# Side-chain substitutions in a nanobody against a Flavobacteriales single-stranded DNA-binding protein

## The starting design

The target is a single-stranded DNA-binding protein from Flavobacteriales, possibly one domain of it, and the binder is a nanobody (VHH). Nothing here is measured: the structures are computed, and every effect on binding is a prediction drawn from the modelled interface.

Target sequence: MDIIGNIYSREAAEQKTETFRVQKFMLDASYFDNYTQTNRENFLKMQVKNAGIEKLAAIPDGSRVKVFFSIDGGFYDKGDGTKGHAQNLSAFNFEVIKLAENKPATPAAPAPQETDF

Starting nanobody: EVQLVESGGGLVQPGGSLRLSCAASDYTFRINLMGWYRQAPGKGREFVAAISSDGSTGYADSVKGRFTISRDNSKNTVYLQMNSLRAEDTAVYYCAAWLGRGAGFDYWGQGTQVTVSS

This is the structural model for those sequences.
């Protein structure tokens, strides 16, 4: 699967094990809806793993990219005898459309609010 | 298939300059991004600078204002001008390139040593 957007923000990389690292990032995939003639917000929390962290390091916040990703989901043991569930958008590659200038991080904005439905 | 050949490394005093070159040997595929990474002994490989096919550039914070990446489109060659070098810039510098079609950095050079020492 692929989607075009701008890198909005990123979290620090997390070392999960000696051989496994993950880094979360937000993609601004907001678009103009030609059907309704309105702008629609679409902010996607995504992640990169291991070598993908090196790829994301080359792509500053604000850069426009095509992201190649998979949807991953699974159960895991919580350590207390119960199971949790995790679902992630896992980016495994990027095509850079335009690297952003080295500008300050995007000013803090209100978090996108989800509507009740 | 792309092969990357780095050159221009060496020994330099603090405050000095070096210019690295990376030539790509294969023009069959459009290269989406070319860039430089570096690895000091006992440390992970870190991003330094990149230039995209549209000519836009990006830099790690640690090198902004000191390093400049540029490209000669006619030769598929990128350059890294490194000014105001510091001891912490000592590393093996690797050129990397990717095509942007479902793969990351597909190709890595062999590395060139940069040593900044008085």
């Amino acid at each position: 699967m692929d989607i075009i957007g701008n890198i909005y923000s990123r979290e620090a990389a997390e070392q999960k094990t000696e051989t496994f690292r993950v880094q979360k990032f937000m993609l601004d995939a907001s678009y103009f809806d030609n059907y309704t003639q309105t702008n629609r917000e679409n902010f996607l929390k995504m992640q990169v793993k291991n070598a993908g962290i090196e790829k994301l390091a080359a792509i500053p916040d604000g850069s426009r990219v095509k992201v190649f990703f998979s949807i991953d989901g699974g159960f895991y043991d919580k350590g207390d005898g119960t199971k949790g569930h995790a679902q992630n958008l896992s980016a495994f590659n990027f095509e850079v459309i335009k690297l952003a200038e080295n500008k300050p991080a995007t000013p803090a904005a209100p978090a996108p609010q989800e509507t009740d439905f | 298939e792309v092969q990357l050949v780095e050159s221009g490394g060496g020994l330099v005093q603090p405050g000095g300059s070096l210019r690295l070159s990376c030539a790509a040997s294969d023009y069959t595929f459009r290269i989406n991004l070319m860039g430089w990474y570096r690895q000091a002994p006992g440390k992970g490989r870190e991003f330094v600078a990149a230039i995209s096919s549209d000519g836009s550039t990006g830099y790690a914070d640690s090198v902004k204002g000191r390093f400049t990446i540029s490209r000669d489109n006619s030769k598929n060659t990128v350059y890294l001008q490194m000014n105001s070098l510091r001891a912490e810039d000592t590393a093996v510098y690797y050129c990397a390139a990717w095509l942007g079609r479902g793969a990351g950095f597909d190709y890595w050079g062999q590395g060139t040593q940069v040593t900044v020492s008085s």

Residues are numbered sequentially along each chain, without an antibody numbering scheme.

The binder's framework lies against a target helix. Binder Y37 packs on target E54 and hydrogen-bonds to its backbone, binder R45 forms a salt bridge with the same glutamate, and binder F47 covers target A57 and A58. From CDR3, W98 rests on target K55, A58 and I59.

The loops also engage a target strand and the stretch that follows it. In CDR1, N32 packs on target E95 and V96 and bonds to the V96 backbone, while L33 contacts target V96 and L99. In CDR2, S52 and S56 lie against target L99, with S56 bonding to its backbone, and D54 pairs with target K98. The backbone of binder G102 bonds to target N93, and framework K64 touches target N102.

Each mutant is made from the best design so far and compared with it. Substitutions always refer to the binder.

## CDR2 and CDR3 along the target strand

Bottom line on D54Q/G104L: poorer predicted binding. In CDR2, the neutral Q54 gives up the aspartate's salt bridge to target K98 and only grazes I97, and binder S52 loses its packing on target L99. In CDR3, L104 gains a hydrophobic contact with target F92, where glycine merely brushed K55 and N93. The CDR2 losses may outweigh that gain, but the substitutions are not separated, and neither is kept.

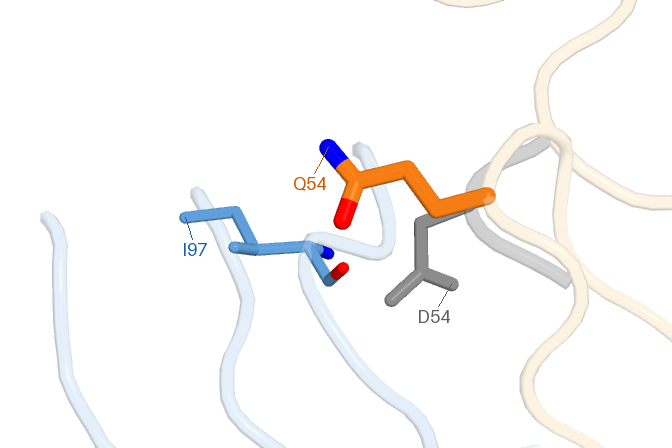
D54Q near target I97, with the old binder laid onto the new pose; in the close-ups, the old side chain is gray, the new one orange and target residues blue. The close-ups each come from a single predicted structure, whose polar contacts are dashed; the text follows the consensus of the predictions, so the two can differ.

With I51M/W98N, the binder is predicted to hold the target far less firmly. The mutant has no reliable pose, so its contacts cannot be read. I51 in CDR2 has only marginal contact with target L99, whereas W98 covers target K55, A58 and I59. Replacing that ring with a small polar amide plausibly removes useful packing, although I51M may also contribute. Both are discarded.

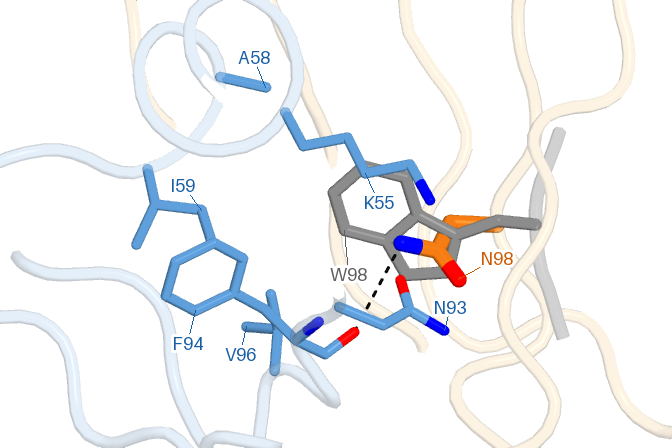
W98N among target K55, A58, I59 and V96.

The computed binding verdict on R101G is an improvement. The CDR3 arginine hardly reaches target N93, while the glycine forms hydrogen bonds from its own backbone to target N93 and E95. Glycine permits backbone angles that other residues disfavor, which probably lets the loop settle against the strand. This mutant becomes the best design so far.

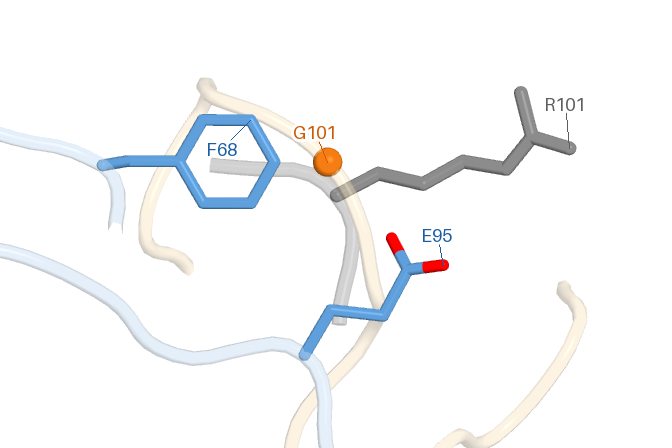
R101G with target F68 and E95.

## CDR2 between the helix and the L99 loop

Predicted affinity following Y59T turns out essentially unchanged. The CDR2 tyrosine makes only glancing contact with target N102, and the threonine bonds to that residue through its backbone. The bond brings no evident advantage, and Y59 is retained.

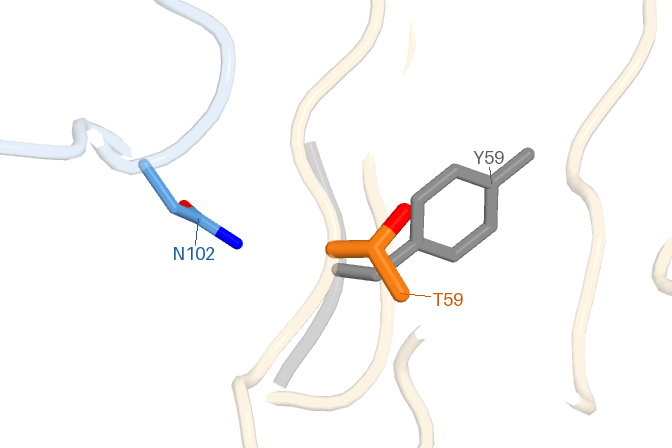
Y59T beside target N102.

With A50Y/G58N, the modelled affinity for the target falls sharply. Both original CDR2 residues are small and only just meet the target, A50 at A58 and L99, and G58 at L99 and N102. No dependable pose emerges for the mutant. Crowding by the added bulk is a possible cause, but this pair cannot show which position is responsible, and it is dropped.

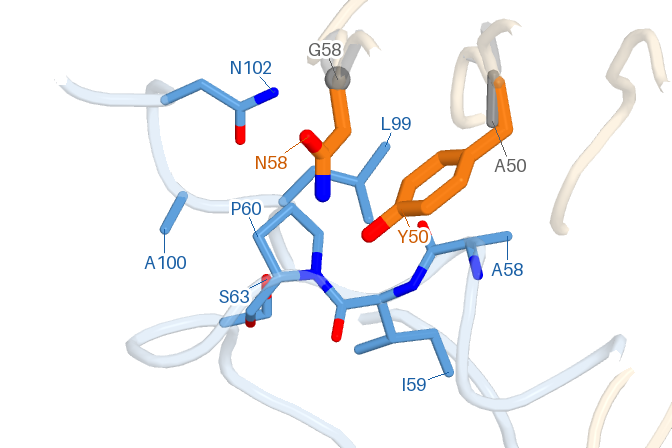
A50Y/G58N laid onto the earlier design's pose, near target A58, I59, P60, L99 and N102.

Predicted binding after D54W deteriorates. In the R101G background, binder D54 only skims target I97 and K98, so there is no firm salt bridge to lose. The indole does no more than graze I97, while binder L33 loses its packing on target L99 and binder S52 comes away from target V96 and L99. The Q54 mutant also lost the S52 contact with L99, suggesting that a larger residue here unsettles its neighbors. D54 stays.

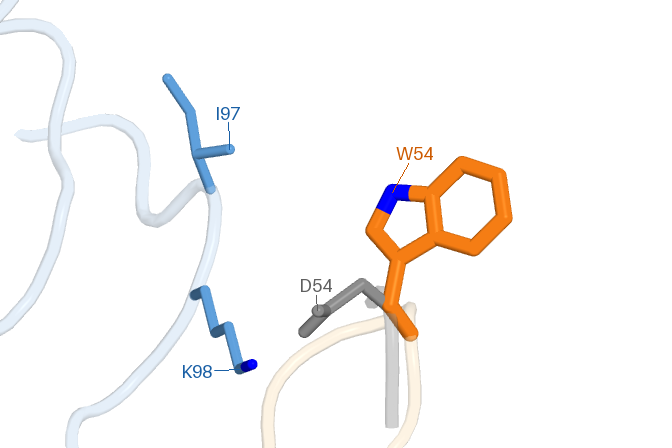
D54W near target I97 and K98.

Bottom line on G58K: much poorer predicted binding. A glycine lightly touching target L99 and N102 gives way to a long, positively charged side chain, and the complex can no longer be placed with confidence. The site may not accommodate lysine's length or charge, though there are no new contacts to confirm this. The mutant is set aside.

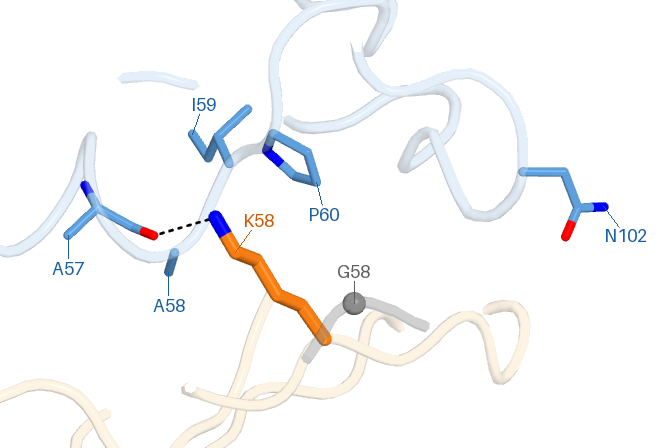
G58K near target A57, A58, P60 and N102.

## The aromatic patches and the loop edge

With W98F, the binder is expected to hold the target more firmly. In the best design so far, W98 packs on target K55 and I59 and hydrogen-bonds to the F94 backbone. Phenylalanine keeps only the packing on K55, so the contacts do not explain the gain. A smaller ring may simply fit more easily between helix and strand. W98F is carried forward with R101G.

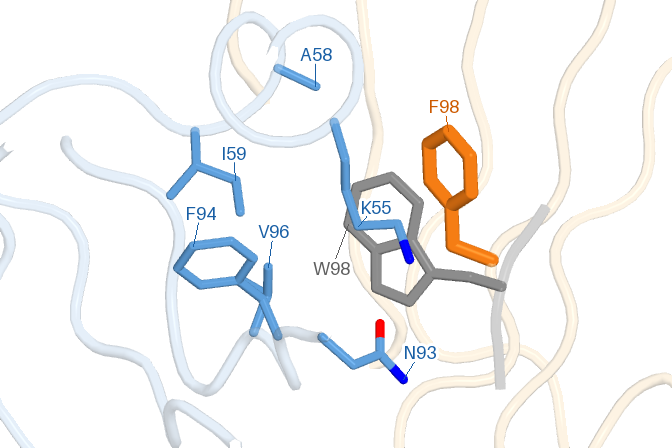
W98F between target K55, A58 and I59 and target N93, F94 and V96.

The binding verdict on G102P is steady in the prediction. This CDR3 glycine sits just within reach of target F68 and F92, and proline's nonpolar ring packs on F68. The loop appears to tolerate the stiffer residue without profiting from the contact, so P102 is not adopted.

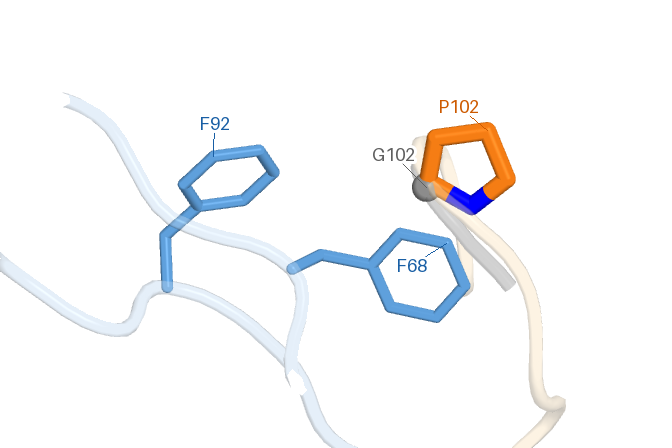
G102P facing target F68 and F92.

Computed affinity following Y59S turns out about the same. The slight contact between the tyrosine and target N102 disappears, and serine makes no consistent contact with the target. Together with Y59T, this suggests that the aromatic ring contributes little. The best design so far is unchanged.

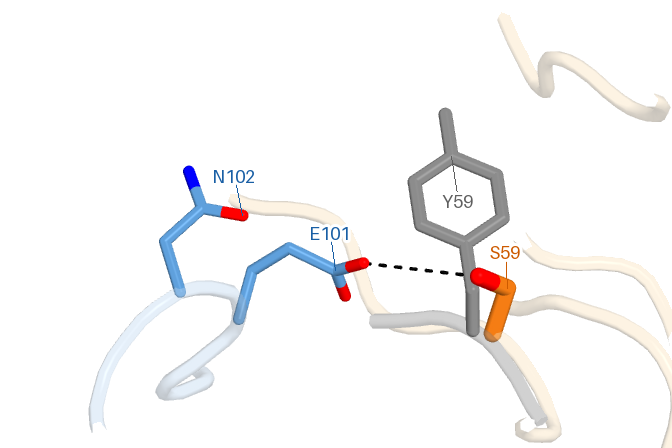
Y59S near target E101 and N102.

With G102F, the predicted affinity stays about where it was. Phenylalanine packs on both target F68 and F92, which glycine scarcely reaches, and the backbone of binder G104 gains a hydrogen bond to target N93. The aromatic pairing suits the patch chemically, but the contacts leave the lack of benefit unexplained. G102 remains.

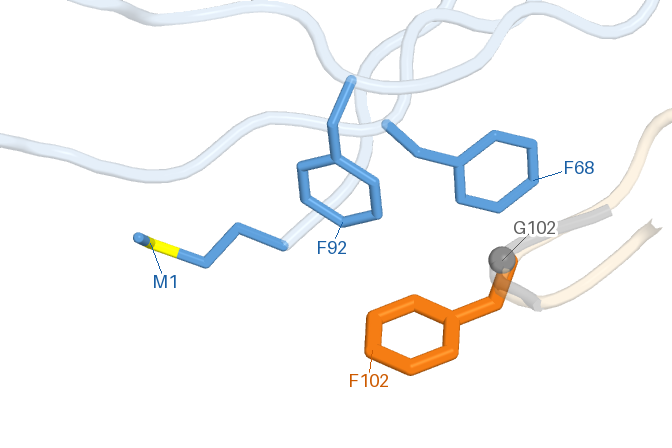
G102F with target M1, F68 and F92.

## The surface around V96 and A58

Modelled binding after G58D/F98M deteriorates greatly. The mutant places a negative charge at a CDR2 position on the fringe of target L99 and N102, and exchanges the ring on target K55 for a flexible thioether. It yields no credible pose. Either change could be responsible, and neither is kept.

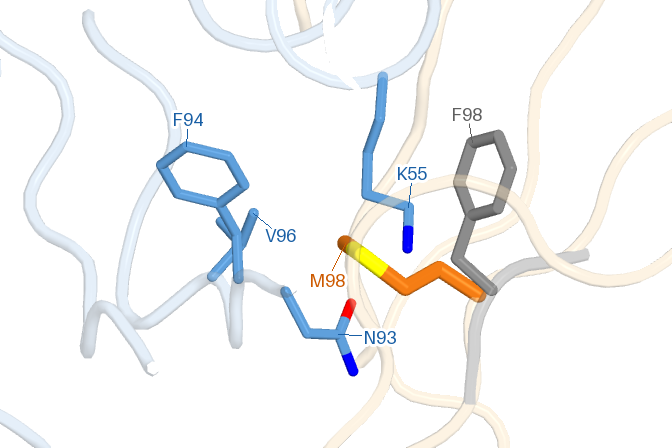
F98M laid onto the earlier design's pose, near target K55, N93, F94 and V96.

Bottom line on N32G: far poorer predicted binding. The CDR1 asparagine packs on target E95 and V96 and bonds to the V96 backbone, whereas glycine maintains no contact. Binder G101 also loses its backbone bond to target E95. An amide is well suited to pairing with a strand's backbone, and N32 appears to support the CDR3 contact as well. It is retained.

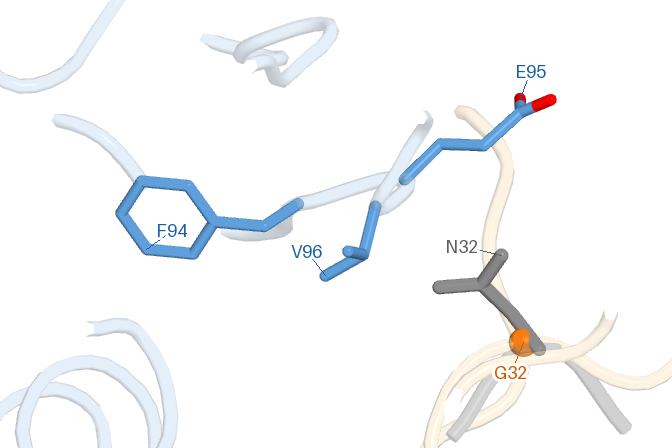
N32G against target F94, E95 and V96.

With S52Y, the binder is predicted to hold the target much less firmly. Like serine, the CDR2 tyrosine packs on target V96 and L99, and it adds a hydrogen bond to the A58 backbone. The pose shifts, however. Binder N32 now bonds to the target F94 backbone, and binder G104 and D106 engage target K55. Meanwhile, binder N32 and L33 lose their packing on target V96, and the salt bridge from binder R45 to target E54 breaks. The large ring seems to lever the binder away from more valuable contacts, so S52 stays.

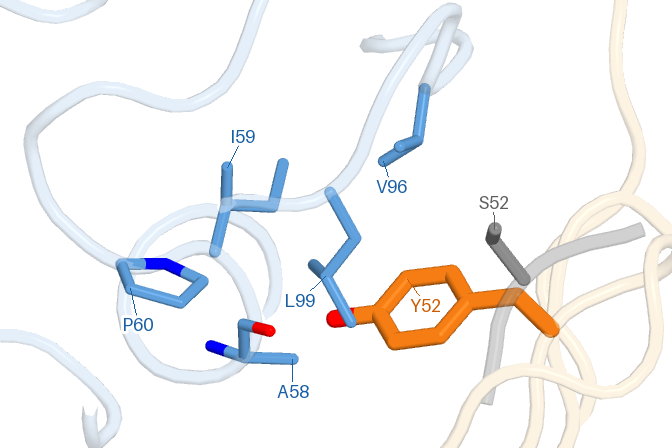
S52Y with target A58, P60, V96 and L99.

The computed binding verdict on L33V/A50S is markedly worse, with no trustworthy pose. Valine shortens a CDR1 side chain that packs on target V96 and L99, and serine puts a hydroxyl close to the nonpolar target A58 and L99. Either could weaken this hydrophobic region, but their effects cannot be told apart. Both are rejected.

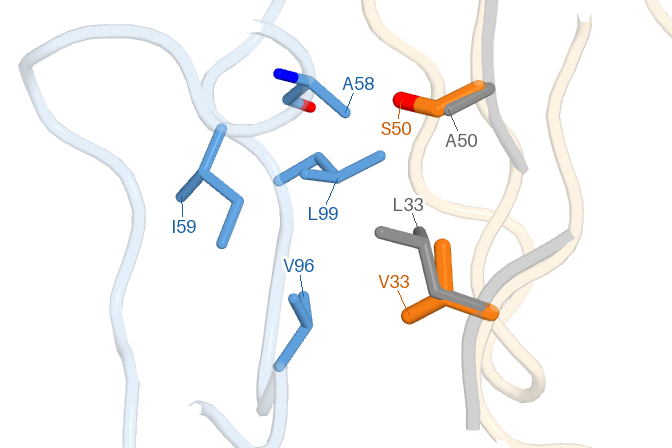
L33V/A50S laid onto the earlier design's pose, near target A58, I59, V96 and L99.

Predicted affinity following A50L turns out far lower. Alanine makes only light contact with target A58 and L99, and the leucine mutant cannot be confidently positioned. Since leucine matches the nonpolar surroundings, size is the likelier problem. That reading also fits the mutants containing Y50 and, less compellingly, S50. A50 is kept.

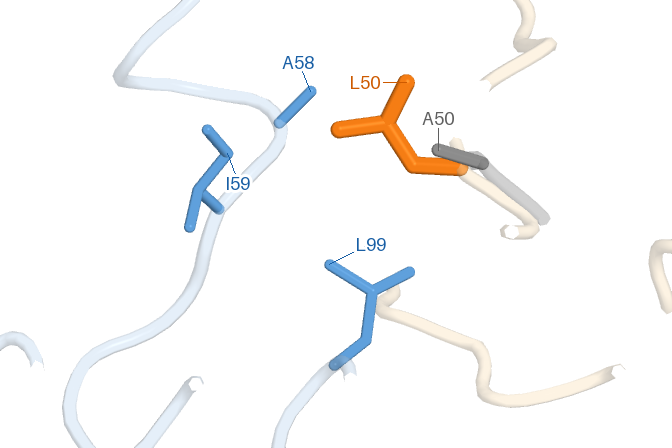
A50L laid onto the earlier design's pose, near target A58, I59 and L99.

## The N102 region and the ends of the helix and strand

With Y59H, the expected affinity stays at a similar level. In place of the tyrosine's faint contact with target N102, histidine hydrogen-bonds to target E101, as does binder T57. These bonds probably gain little over bonds to water. Every residue tried at position 59 performs comparably, and tyrosine is left in place.

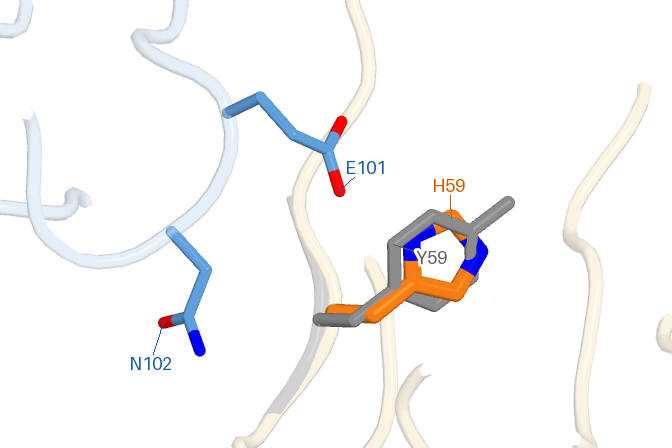
Y59H beside target E101 and N102.

Predicted binding after G58N/L99E improves. Where the CDR2 glycine only brushes target L99 and N102, asparagine bonds to the target A58 backbone and packs on P60. In CDR3, binder L99 has no stable target contact, while E99 bonds to target N93 through its own backbone rather than its carboxylate. Neither substitution is tested alone, so the credit cannot be divided. The result does suggest that Y50 was the main liability in A50Y/G58N. Both substitutions are carried forward.

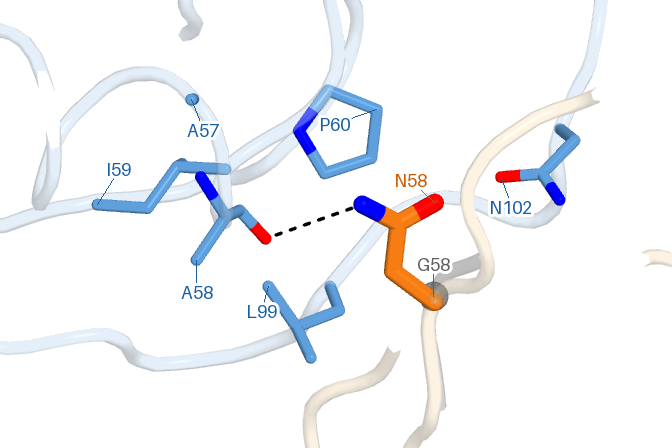
G58N with target A57, A58, I59, P60, L99 and N102.

## The assembled interface

The best design overall is G58N/W98F/L99E/R101G. It has a confidently modelled interface and is predicted to bind far better than the starting design.

Final nanobody: EVQLVESGGGLVQPGGSLRLSCAASDYTFRINLMGWYRQAPGKGREFVAAISSDGSTNYADSVKGRFTISRDNSKNTVYLQMNSLRAEDTAVYYCAAFEGGGAGFDYWGQGTQVTVSS

The framework contacts with the target helix persist, now joined by a salt bridge from binder D106 to target K55 and by binder W108 packing on target E54.

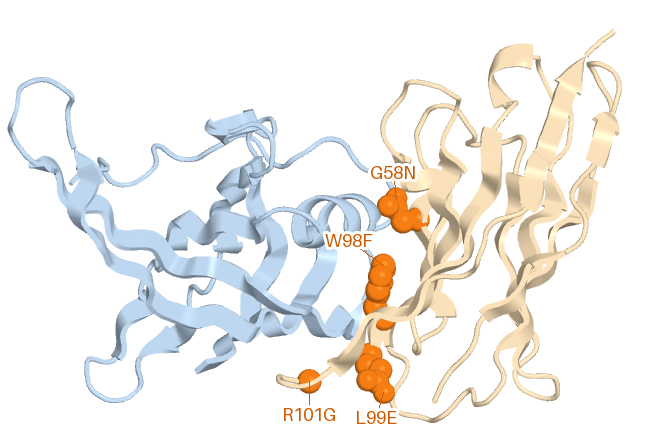
The whole final complex, with the target pale blue, the binder pale orange and the side chains that differ from the start shown as orange spheres.

## What the predictions favor

Along the target strand from N93 to V96, the predictions favor hydrogen bonds involving the backbone of one partner or the other. Binder position 32 is best left as asparagine, and position 101 does better with glycine than arginine. At the target helix, phenylalanine at binder position 98 is preferred to tryptophan against K55. Binder Y37, R45 and F47 also cover the helix, although they are never varied.

Around target A58, V96 and L99, the favored arrangement is binder L33 with small residues at 50 and 52, namely alanine and serine. The neutral amide of binder N58 suits the target A58 backbone and P60, at least in combination with binder E99.

The changes to avoid are added bulk at binder positions 50, 52 and 54, loss of the N32 side chain, and lysine at 58. Aspartate at 58 and non-aromatic residues at 98 are also suspect, though seen only in double mutants. Binder positions 59 and 102 accept varied side chains, but their added contacts with target E101, N102, F68 and F92 bring no predicted gain.